Side-chain substitutions in a minibinder for a DUF6487 protein

The target was a DUF6487 domain-containing protein from Aliicoccus persicus, possibly a single domain of it.

Target sequence: MNCPFCETPMQKGYINARMDIVWTPSKKSMDEDPTLDPEAVLLPEESRFEEENKEAYYCKSCDRVVVKPSF

The site centered on a β-strand flanked by loops, and the starting design was an 88-residue minibinder.

Starting sequence: GIEIEFDEDKFKKDNKGIPQITFVYKLKNGIIARFYVVLKDNIPYLVIDLKSLRKKDKKLDKKEFKKLFKLMLKEFKKFVKKFKKKHQ

In silico complex, binder last:
């Protein structure tokens, strides 16, 4: 999926909020710490976010996270 | 409280013709949280702009931002359900 702002390809990934809210390029299991992924992009935290591995795209050029409407 | 209204009638085209609704919230310490809802191929997406949140000389209140993000996501879910029902 291309960024709607800069039209460069975005990297598909997942938002996790089990500890910090982070985006990672791959899904993480329950026993993995997604904040340890060297490619993790930190979102501001509160660890009580209920949904795991929310699909989202990251645009490195714009530093933006794009959330899909899949609910 | 923070008012978030996702209204299909509020889409405006940017300088590239992309329909979007822009939400700008001033947080503690002068940090600006920017969100967009954009239409791409008539599909709505929620966008979080991280650049303003990463200002090195400012500390983001993570609890404040998480509350805002949860509310944005909740309202986006409601809008997506309404949008799909109307356009399917």
């Amino acid at each position: 999926m291309n960024c709607p702002f800069c039209e460069t390809p975005m990297q598909k990934g997942y938002i996790n909020a089990r500890m910090d809210i982070v985006w990672t390029p791959s899904k993480k299991s329950m026993d993995e710490d997604p904040t340890l992924d060297p490619e993790a992009v930190l979102l501001p935290e509160e660890s009580r976010f209920e949904e795991e591995n929310k699909e989202a795209y990251y645009c490195k050029s714009c530093d933006r996270v794009v959330v899909k409407p899949s609910f | 409280g923070i008012e978030i209204e996702f209204d299909e009638d509020k889409f405006k085209k940017d300088n590239k013709g992309i329909p979007q609704i822009t939400f700008v919230y001033k947080l503690k310490n002068g940090i600006i949280a920017r969100f967009y809802v954009v239409l791409k191929d008539n599909i709505p997406y929620l966008v979080i702009d991280l650049k303003s949140l990463r200002k090195k000389d400012k500390k983001l209140d993570k609890k404040e931002f998480k509350k805002l993000f949860k509310l944005m996501l909740k309202e986006f879910k409601k809008f997506v359900k309404k949008f799909k029902k109307k356009h399917q």

The binder's fourth strand paired with the target strand running from Asp63 to Val67. Its second and third strands covered target Pro4 and Phe5, while its helix lay across target Pro44, Phe49, Pro69 and Phe71.

All structures and effects on binding were computed, not measured, and rest on how a structure prediction model judged the interface. Each mutant carried several substitutions in the binder and was compared with the parent, the best design up to that point.

1. Changing glutamine 20 to phenylalanine, lysine 62 to histidine and lysine 66 to leucine was predicted to leave binding about the same. In the helix, His62 kept the lysine's contacts with target Pro44 and Glu45, while Leu66 lost those with Glu45, Glu46 and Phe49. Phe20, in the second strand, found no lasting partner. The parent was retained.

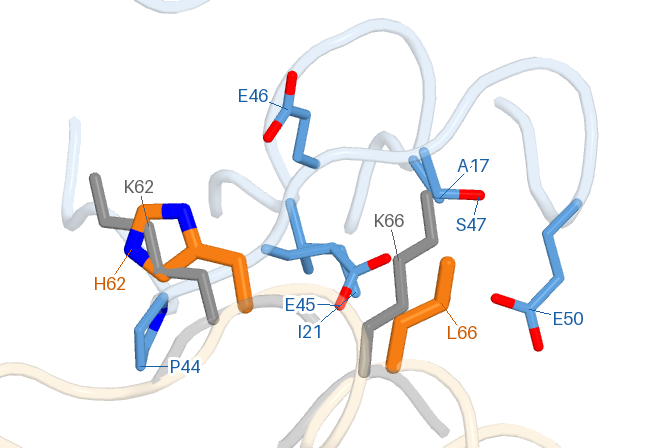
Lysine 66 to leucine and lysine 62 to histidine near target Pro44, Glu45 and Glu46, with old side chains gray, new ones orange and target residues blue. In every panel, a dashed line is a polar contact in that particular model; the discussion ignores those that don't recur across predictions.

2. Tyrosine 36 to histidine, leucine 46 to asparagine, isoleucine 48 to alanine and leucine 50 to tyrosine were together predicted to weaken binding greatly. The complex could not be modelled reliably. In the parent, positions 46, 48 and 50 hydrogen-bonded to the target strand through their backbones. Asparagine and alanine favor strands less than the residues they replaced, which may have undermined that pairing.

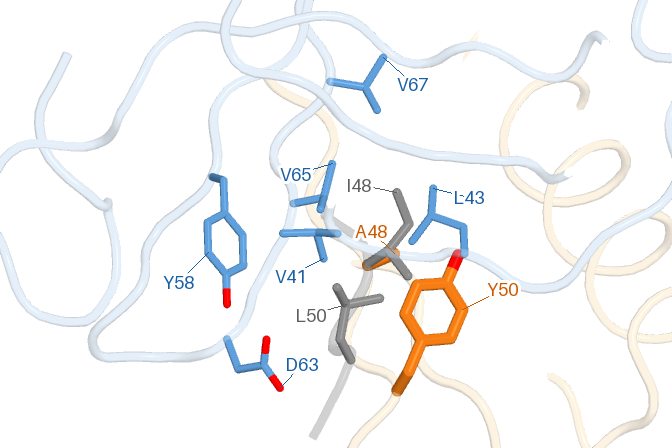
Leucine 50 to tyrosine and isoleucine 48 to alanine near target Leu43, Asp63 and Val65, with the mutant overlaid on the parent's pose.

3. The mutant with tyrosine 36 to arginine, arginine 54 to phenylalanine and leucine 73 to valine was expected to be a weaker binder. Its placement was uncertain. It put a charge where the third strand had met target Phe5, removed a loop's salt bridge to Asp63 and shortened a helix side chain facing Phe49 and Phe71. Any of these could have mattered.

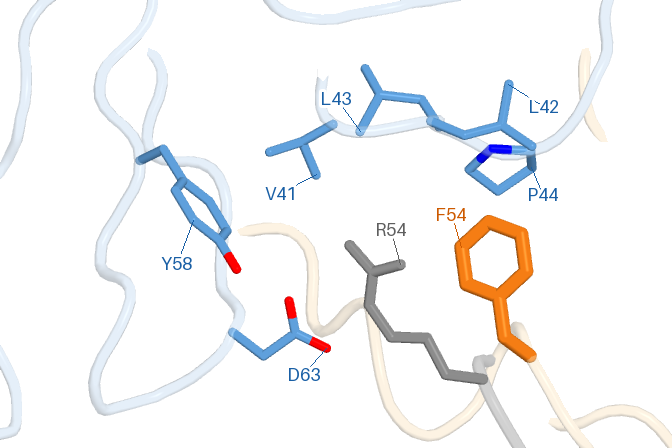
Arginine 54 to phenylalanine near target Leu43, Pro44 and Asp63.

4. Glutamine 20 to methionine, tyrosine 36 to phenylalanine, valine 38 to leucine and lysine 77 to histidine left predicted binding essentially unchanged. Met20, Phe36 and Leu38 all lay against target Phe5, and Phe36 also reached Arg64. In the helix, His77 and Phe76 lost target Phe71, so gains and losses may have cancelled. The parent stayed.

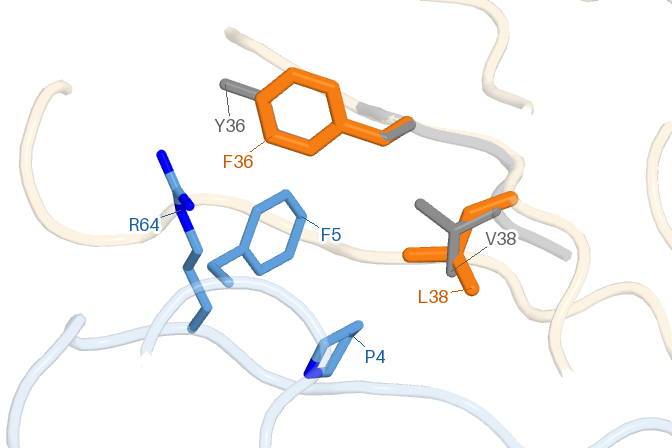
Valine 38 to leucine and tyrosine 36 to phenylalanine beside target Pro4, Phe5 and Arg64.

5. With leucine 53 to phenylalanine, arginine 54 to lysine, leucine 60 to tyrosine and phenylalanine 65 to tyrosine, the design was predicted to bind worse. No dependable arrangement emerged. Leu60 in the loop and Phe65 in the helix had both rested on target Pro44. The larger side chains might have crowded this region, but there were no reliable contacts to confirm it.

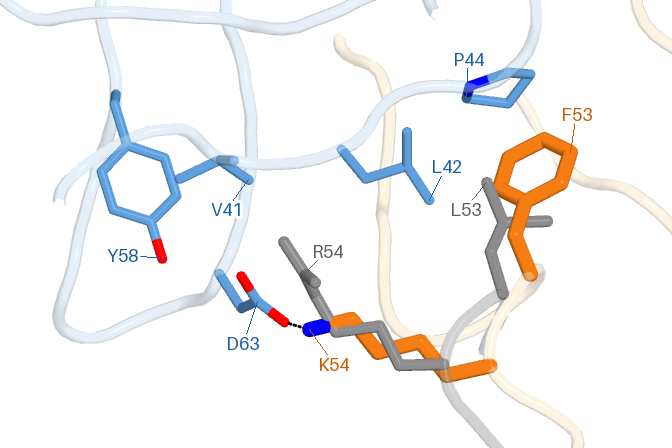
Arginine 54 to lysine and leucine 53 to phenylalanine near target Pro44 and Asp63.

6. Valine 47 to arginine, leucine 50 to tyrosine and lysine 62 to arginine were expected to give a much weaker binder. Again the model could not place it with confidence. Val47, in the pairing strand, had sat among target Phe5, Arg64 and Val66, probably a poor setting for another positive charge. Tyr50, shared with mutant 2, may have been too bulky beside target Leu43 and Val65.

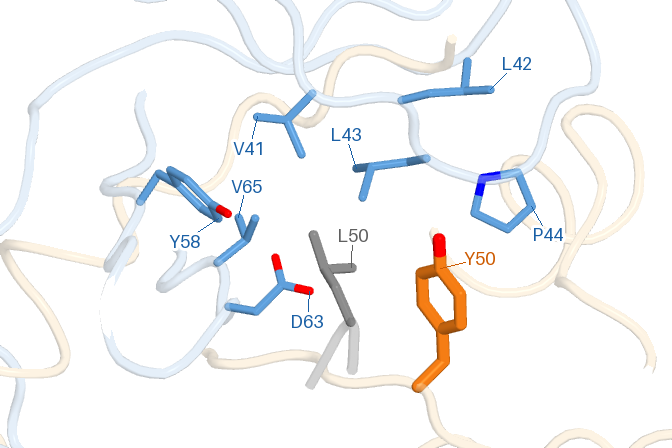
Leucine 50 to tyrosine near target Leu43, Asp63 and Val65, with the mutant overlaid on the parent's pose.

7. Tyrosine 36 to phenylalanine, leucine 46 to phenylalanine, leucine 73 to phenylalanine and phenylalanine 76 to tryptophan were predicted to strengthen binding. Phe46 kept the backbone hydrogen bond to target Val67 and added side-chain contact with it. Trp76 spread over target Val67, Lys68 and Pro69, although neither it nor Phe73 held Phe71. Phe36 reached target Arg64, as it had without net benefit in mutant 4, so broader aromatic cover near Val67 was a plausible explanation. This mutant became the parent.

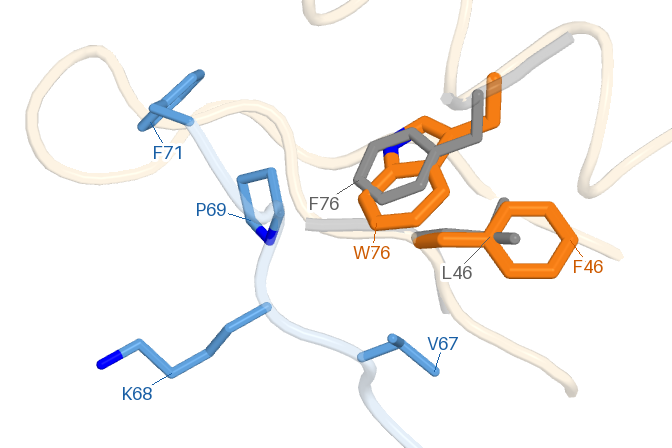
Phenylalanine 76 to tryptophan and leucine 46 to phenylalanine beside target Val67, Lys68 and Pro69.

8. Phenylalanine 36 to tyrosine, arginine 54 to lysine, leucine 60 to phenylalanine and tryptophan 76 to phenylalanine were predicted to weaken binding. Lys54 preserved the salt bridge to target Asp63. However, Tyr36 lost target Arg64, Phe60 left Pro44, and Phe76 retained only Pro69. Reduced packing therefore seemed a likelier cause than altered charge pairing.

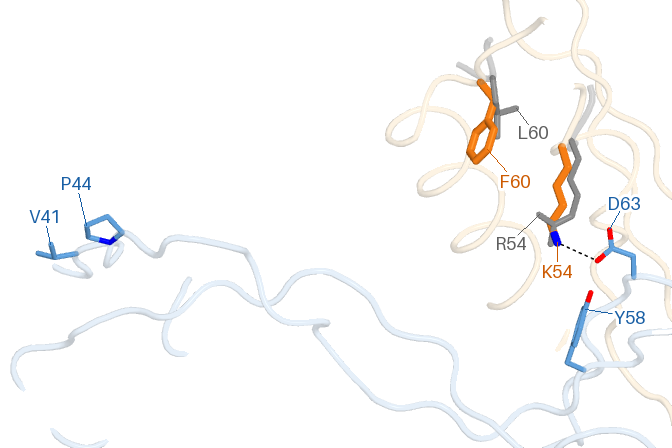
Arginine 54 to lysine and leucine 60 to phenylalanine near target Pro44 and Asp63.

9. A mutant combining tyrosine 45 to isoleucine, phenylalanine 46 to leucine, aspartate 49 to isoleucine and phenylalanine 65 to tryptophan was predicted to bind far worse. Its position on the target was unresolved. The pairing strand gave up both the ring that had spanned target Met1, Val66, Lys68 and Pro69 and the carboxylate that had paired with Arg64. Isoleucine could probably replace neither.

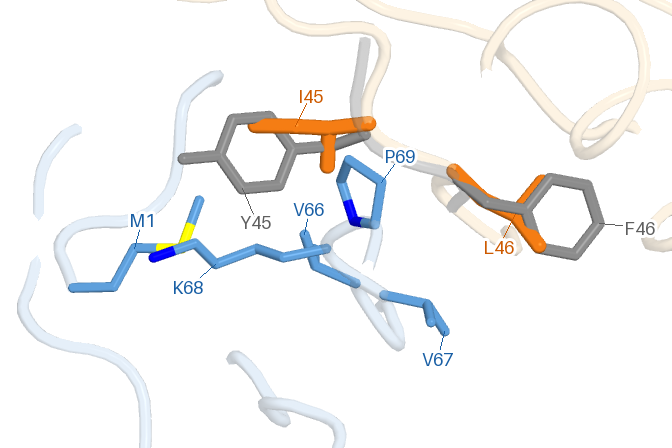
Tyrosine 45 to isoleucine and phenylalanine 46 to leucine near target Met1, Val66, Val67 and Pro69.

10. Lysine 40 to isoleucine, arginine 54 to histidine and phenylalanine 65 to tyrosine were expected to give a much stronger binder. In the third strand, Ile40 traded a hydrogen bond to the backbone of target Asn2 for nonpolar contact with Met1, while keeping Pro4. Nearby, binder Ile18 also settled against Pro4. Tyr65 stayed on target Pro44, and His54 only grazed Asp63, so the former salt bridge appeared dispensable. Better hydrophobic cover of the target's N-terminus may explain the gain, though no substitution was tested alone. This mutant became the parent.

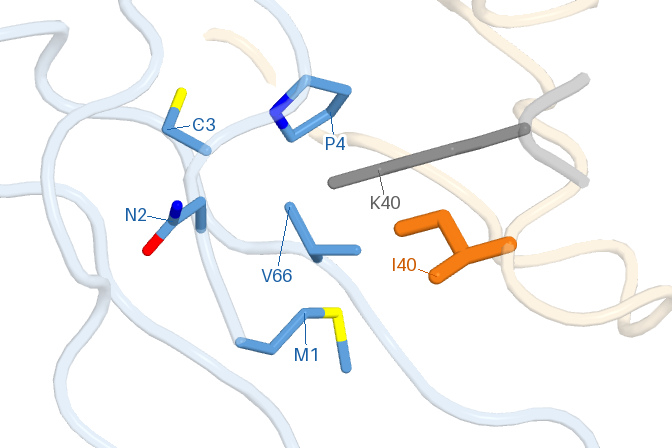
Lysine 40 to isoleucine beside target Met1, Asn2 and Pro4.

11. Changing glutamine 20 to glutamate, phenylalanine 36 to methionine, valine 47 to isoleucine and lysine 66 to arginine was predicted to weaken binding. Glu20, Ile47 and Arg66 kept their predecessors' contacts. Met36 still met target Phe5 but no longer Arg64, and binder Lys51 lost its backbone hydrogen bond to target Asp63. The end of the strand pairing may have loosened.

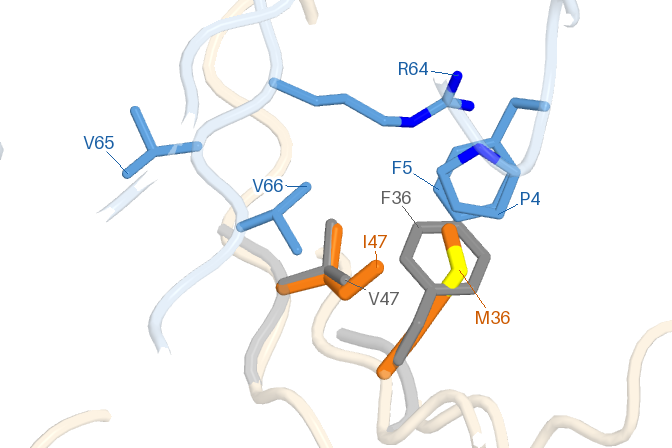
Valine 47 to isoleucine and phenylalanine 36 to methionine beside target Phe5, Arg64 and Val66.

12. Lysine 16 to threonine, aspartate 49 to threonine, leucine 50 to arginine and lysine 62 to histidine were predicted to make binding far worse. No trustworthy complex was obtained. Thr49 could not form the salt bridge to target Arg64, and Arg50 brought charge to a position facing Leu43 and Val65. Threonine was also probably too short to copy Lys16's hydrogen bond to the target Phe5 backbone.

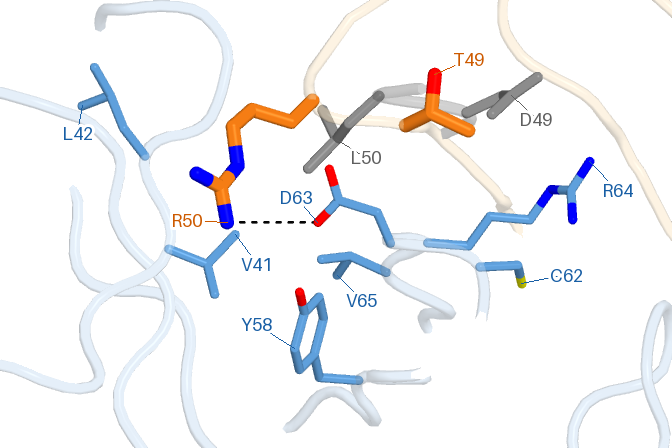
Leucine 50 to arginine and aspartate 49 to threonine near target Asp63, Arg64 and Val65.

13. Isoleucine 18 to methionine, lysine 51 to isoleucine and phenylalanine 69 to alanine were expected to yield a weaker binder. Met18 slipped off target Pro4, Ile51 lost the backbone bond to Asp63, and Ala69 in the helix kept Glu46 but not Ser47. New contacts, including one between binder Trp76 and target Phe49, apparently did not compensate.

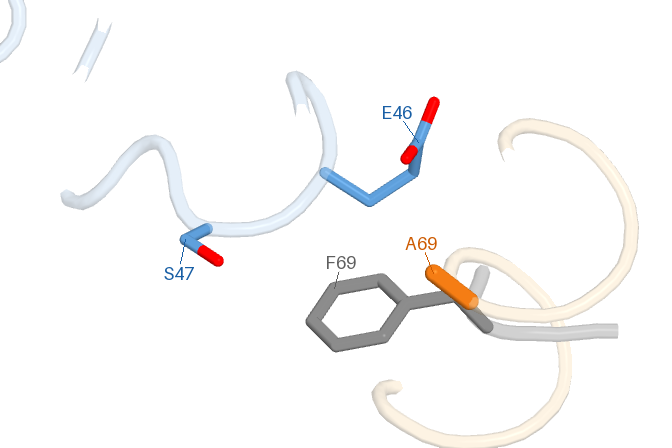
Phenylalanine 69 to alanine beside target Glu46 and Ser47.

14. The combination of lysine 16 to tyrosine, phenylalanine 36 to valine, phenylalanine 69 to histidine and tryptophan 76 to tyrosine was predicted to weaken binding sharply. Tyr16 and Val36 both lost target Phe5, and Tyr76 merely brushed Val67 and Pro69. His69 gained a hydrogen bond to the target Glu46 backbone, which seemed a poor exchange for packing at both ends of the site.

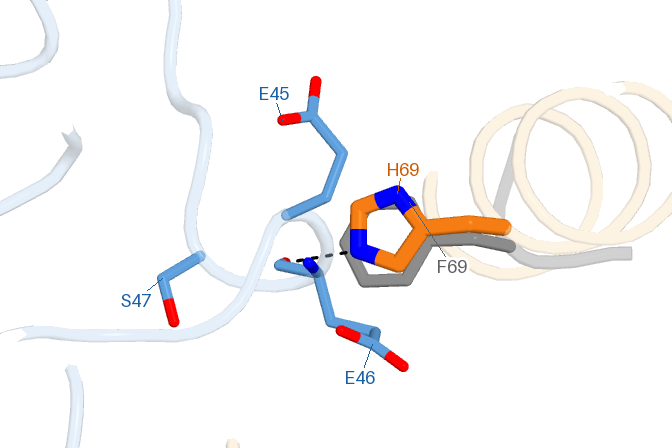
Phenylalanine 69 to histidine near target Glu45, Glu46 and Ser47, with the parent overlaid on the mutant's pose.

15. With lysine 16 to histidine, phenylalanine 46 to valine and tyrosine 65 to serine, the binder was predicted to bind worse. Val46 maintained the strand pairing at target Val67, and Ser65 exchanged contact with Pro44 for a hydrogen bond to Glu46. His16 lost target Phe5 and Glu7. As with tyrosine in mutant 14, a ring seemed unable to replace the long, flexible lysine in this loop.

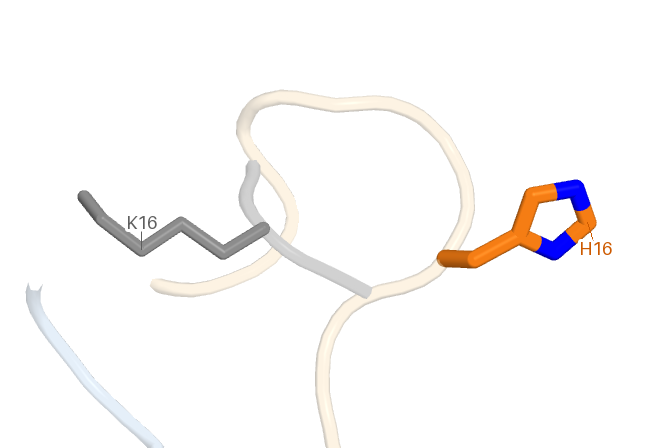
Lysine 16 to histidine, with the parent overlaid on the mutant's pose and no target residue near enough to draw.

16. Phenylalanine 36 to tyrosine, tyrosine 45 to arginine, isoleucine 48 to phenylalanine and lysine 51 to histidine were expected to give a far weaker binder. Phe48 reached more of the target, including Leu43, Pro44 and Ser47. Yet Arg45 and binder Ile43 both lost target Pro69, Tyr36 lost Arg64, and His51 lost the backbone bond to Asp63. The larger ring apparently could not offset looser ends of the strand.

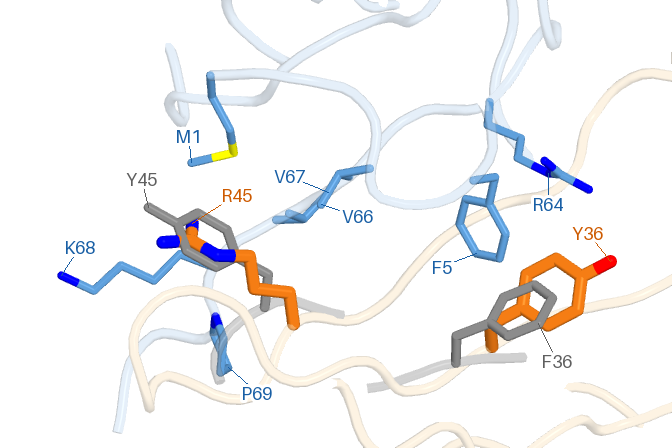
Tyrosine 45 to arginine and phenylalanine 36 to tyrosine near target Met1, Phe5, Arg64 and Pro69.

17. Leucine 50 to proline, lysine 51 to isoleucine and leucine 53 to glutamine, all in the loop after the pairing strand, were predicted to weaken binding. Both Pro50 and Ile51 lost backbone hydrogen bonds to target Asp63, and Pro50 also left Val65. Proline has no amide hydrogen to donate and restricts the backbone, so it probably cut the pairing short.

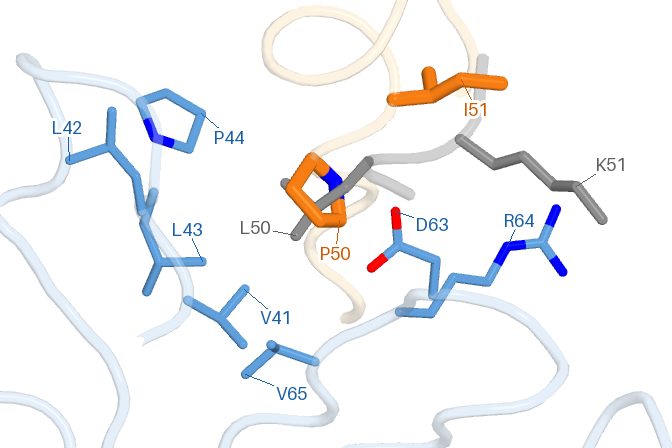
Leucine 50 to proline and lysine 51 to isoleucine near target Leu43, Asp63 and Val65.

18. The mutant carrying proline 44 to leucine, lysine 62 to arginine, phenylalanine 73 to tyrosine and valine 80 to glutamine was predicted to bind worse. Arg62 gained a salt bridge to target Glu45, while Tyr73 and Gln80 kept their predecessors' partners. However, binder Leu44 and Lys84 lost target Phe71, and Tyr45 lost Pro69. Disturbed packing on the target's C-terminal loop may have outweighed the new charge pair.

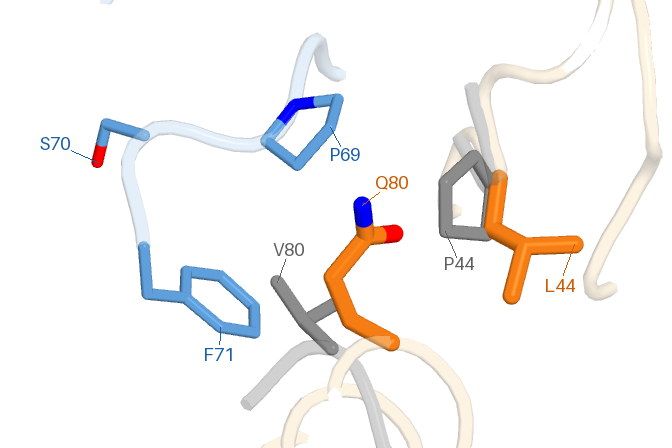
Valine 80 to glutamine and proline 44 to leucine beside target Pro69, Ser70 and Phe71.

19. Tyrosine 45 to arginine, valine 47 to isoleucine and lysine 84 to glutamine were predicted to weaken binding greatly. Arg45 held target Met1 and Val66 but lost Val67 through Pro69, and Gln84 in the helix left Phe71. Ile47 kept its partners, although binder Lys51 lost its bond to target Asp63, as in mutant 11. Every mutant lacking Tyr45 had fared far worse, suggesting that its ring was important.

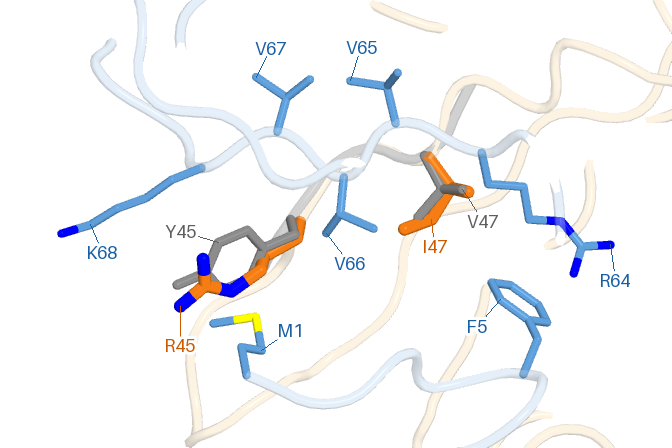
Tyrosine 45 to arginine and valine 47 to isoleucine near target Met1, Phe5, Val66 and Lys68.

The best design overall was mutant 10, which carried its own substitutions and those of mutant 7. Its interface was modelled with confidence, and it was predicted to bind far better than the starting design.

Final sequence: GIEIEFDEDKFKKDNKGIPQITFVYKLKNGIIARFFVVLIDNIPYFVIDLKSLHKKDKKLDKKEYKKLFKLMFKEWKKFVKKFKKKHQ

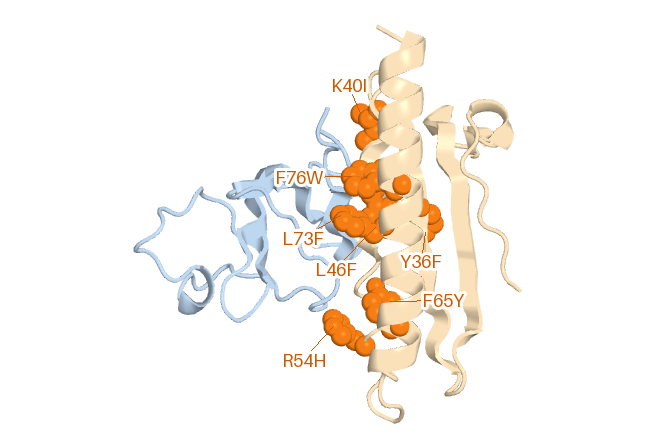
The final complex, with the target pale blue, the binder pale orange and side chains that differ from the start shown as orange spheres.

The predictions favored a binder that paired with target Asp63 to Val67 through the backbones of positions 46, 48, 50 and 51. Along that stretch they favored an aromatic Tyr45 spanning target Met1 to Pro69, a compact Val47 against Phe5 and Val66, an acidic Asp49 opposite Arg64, and an aliphatic Leu50 against Leu43 and Val65.

On one flank, target Met1, Pro4 and Phe5 were best covered by the binder's hydrophobic Ile18, Phe36, Val38 and Ile40, with Lys16 reaching the Phe5 backbone. On the other, the preferred helix offered aromatic rings at 65, 69 and 73 to the target loop from Pro44 to Phe49, and Trp76 and Val80 to the region from Lys68 to Phe71.

Because substitutions came in groups, the evidence for any one position was indirect. Even so, the predictions argued against replacing Tyr45, removing the acid at 49, placing a ring, charge or proline at 50, or giving up packing for an extra hydrogen bond or salt bridge at the rim.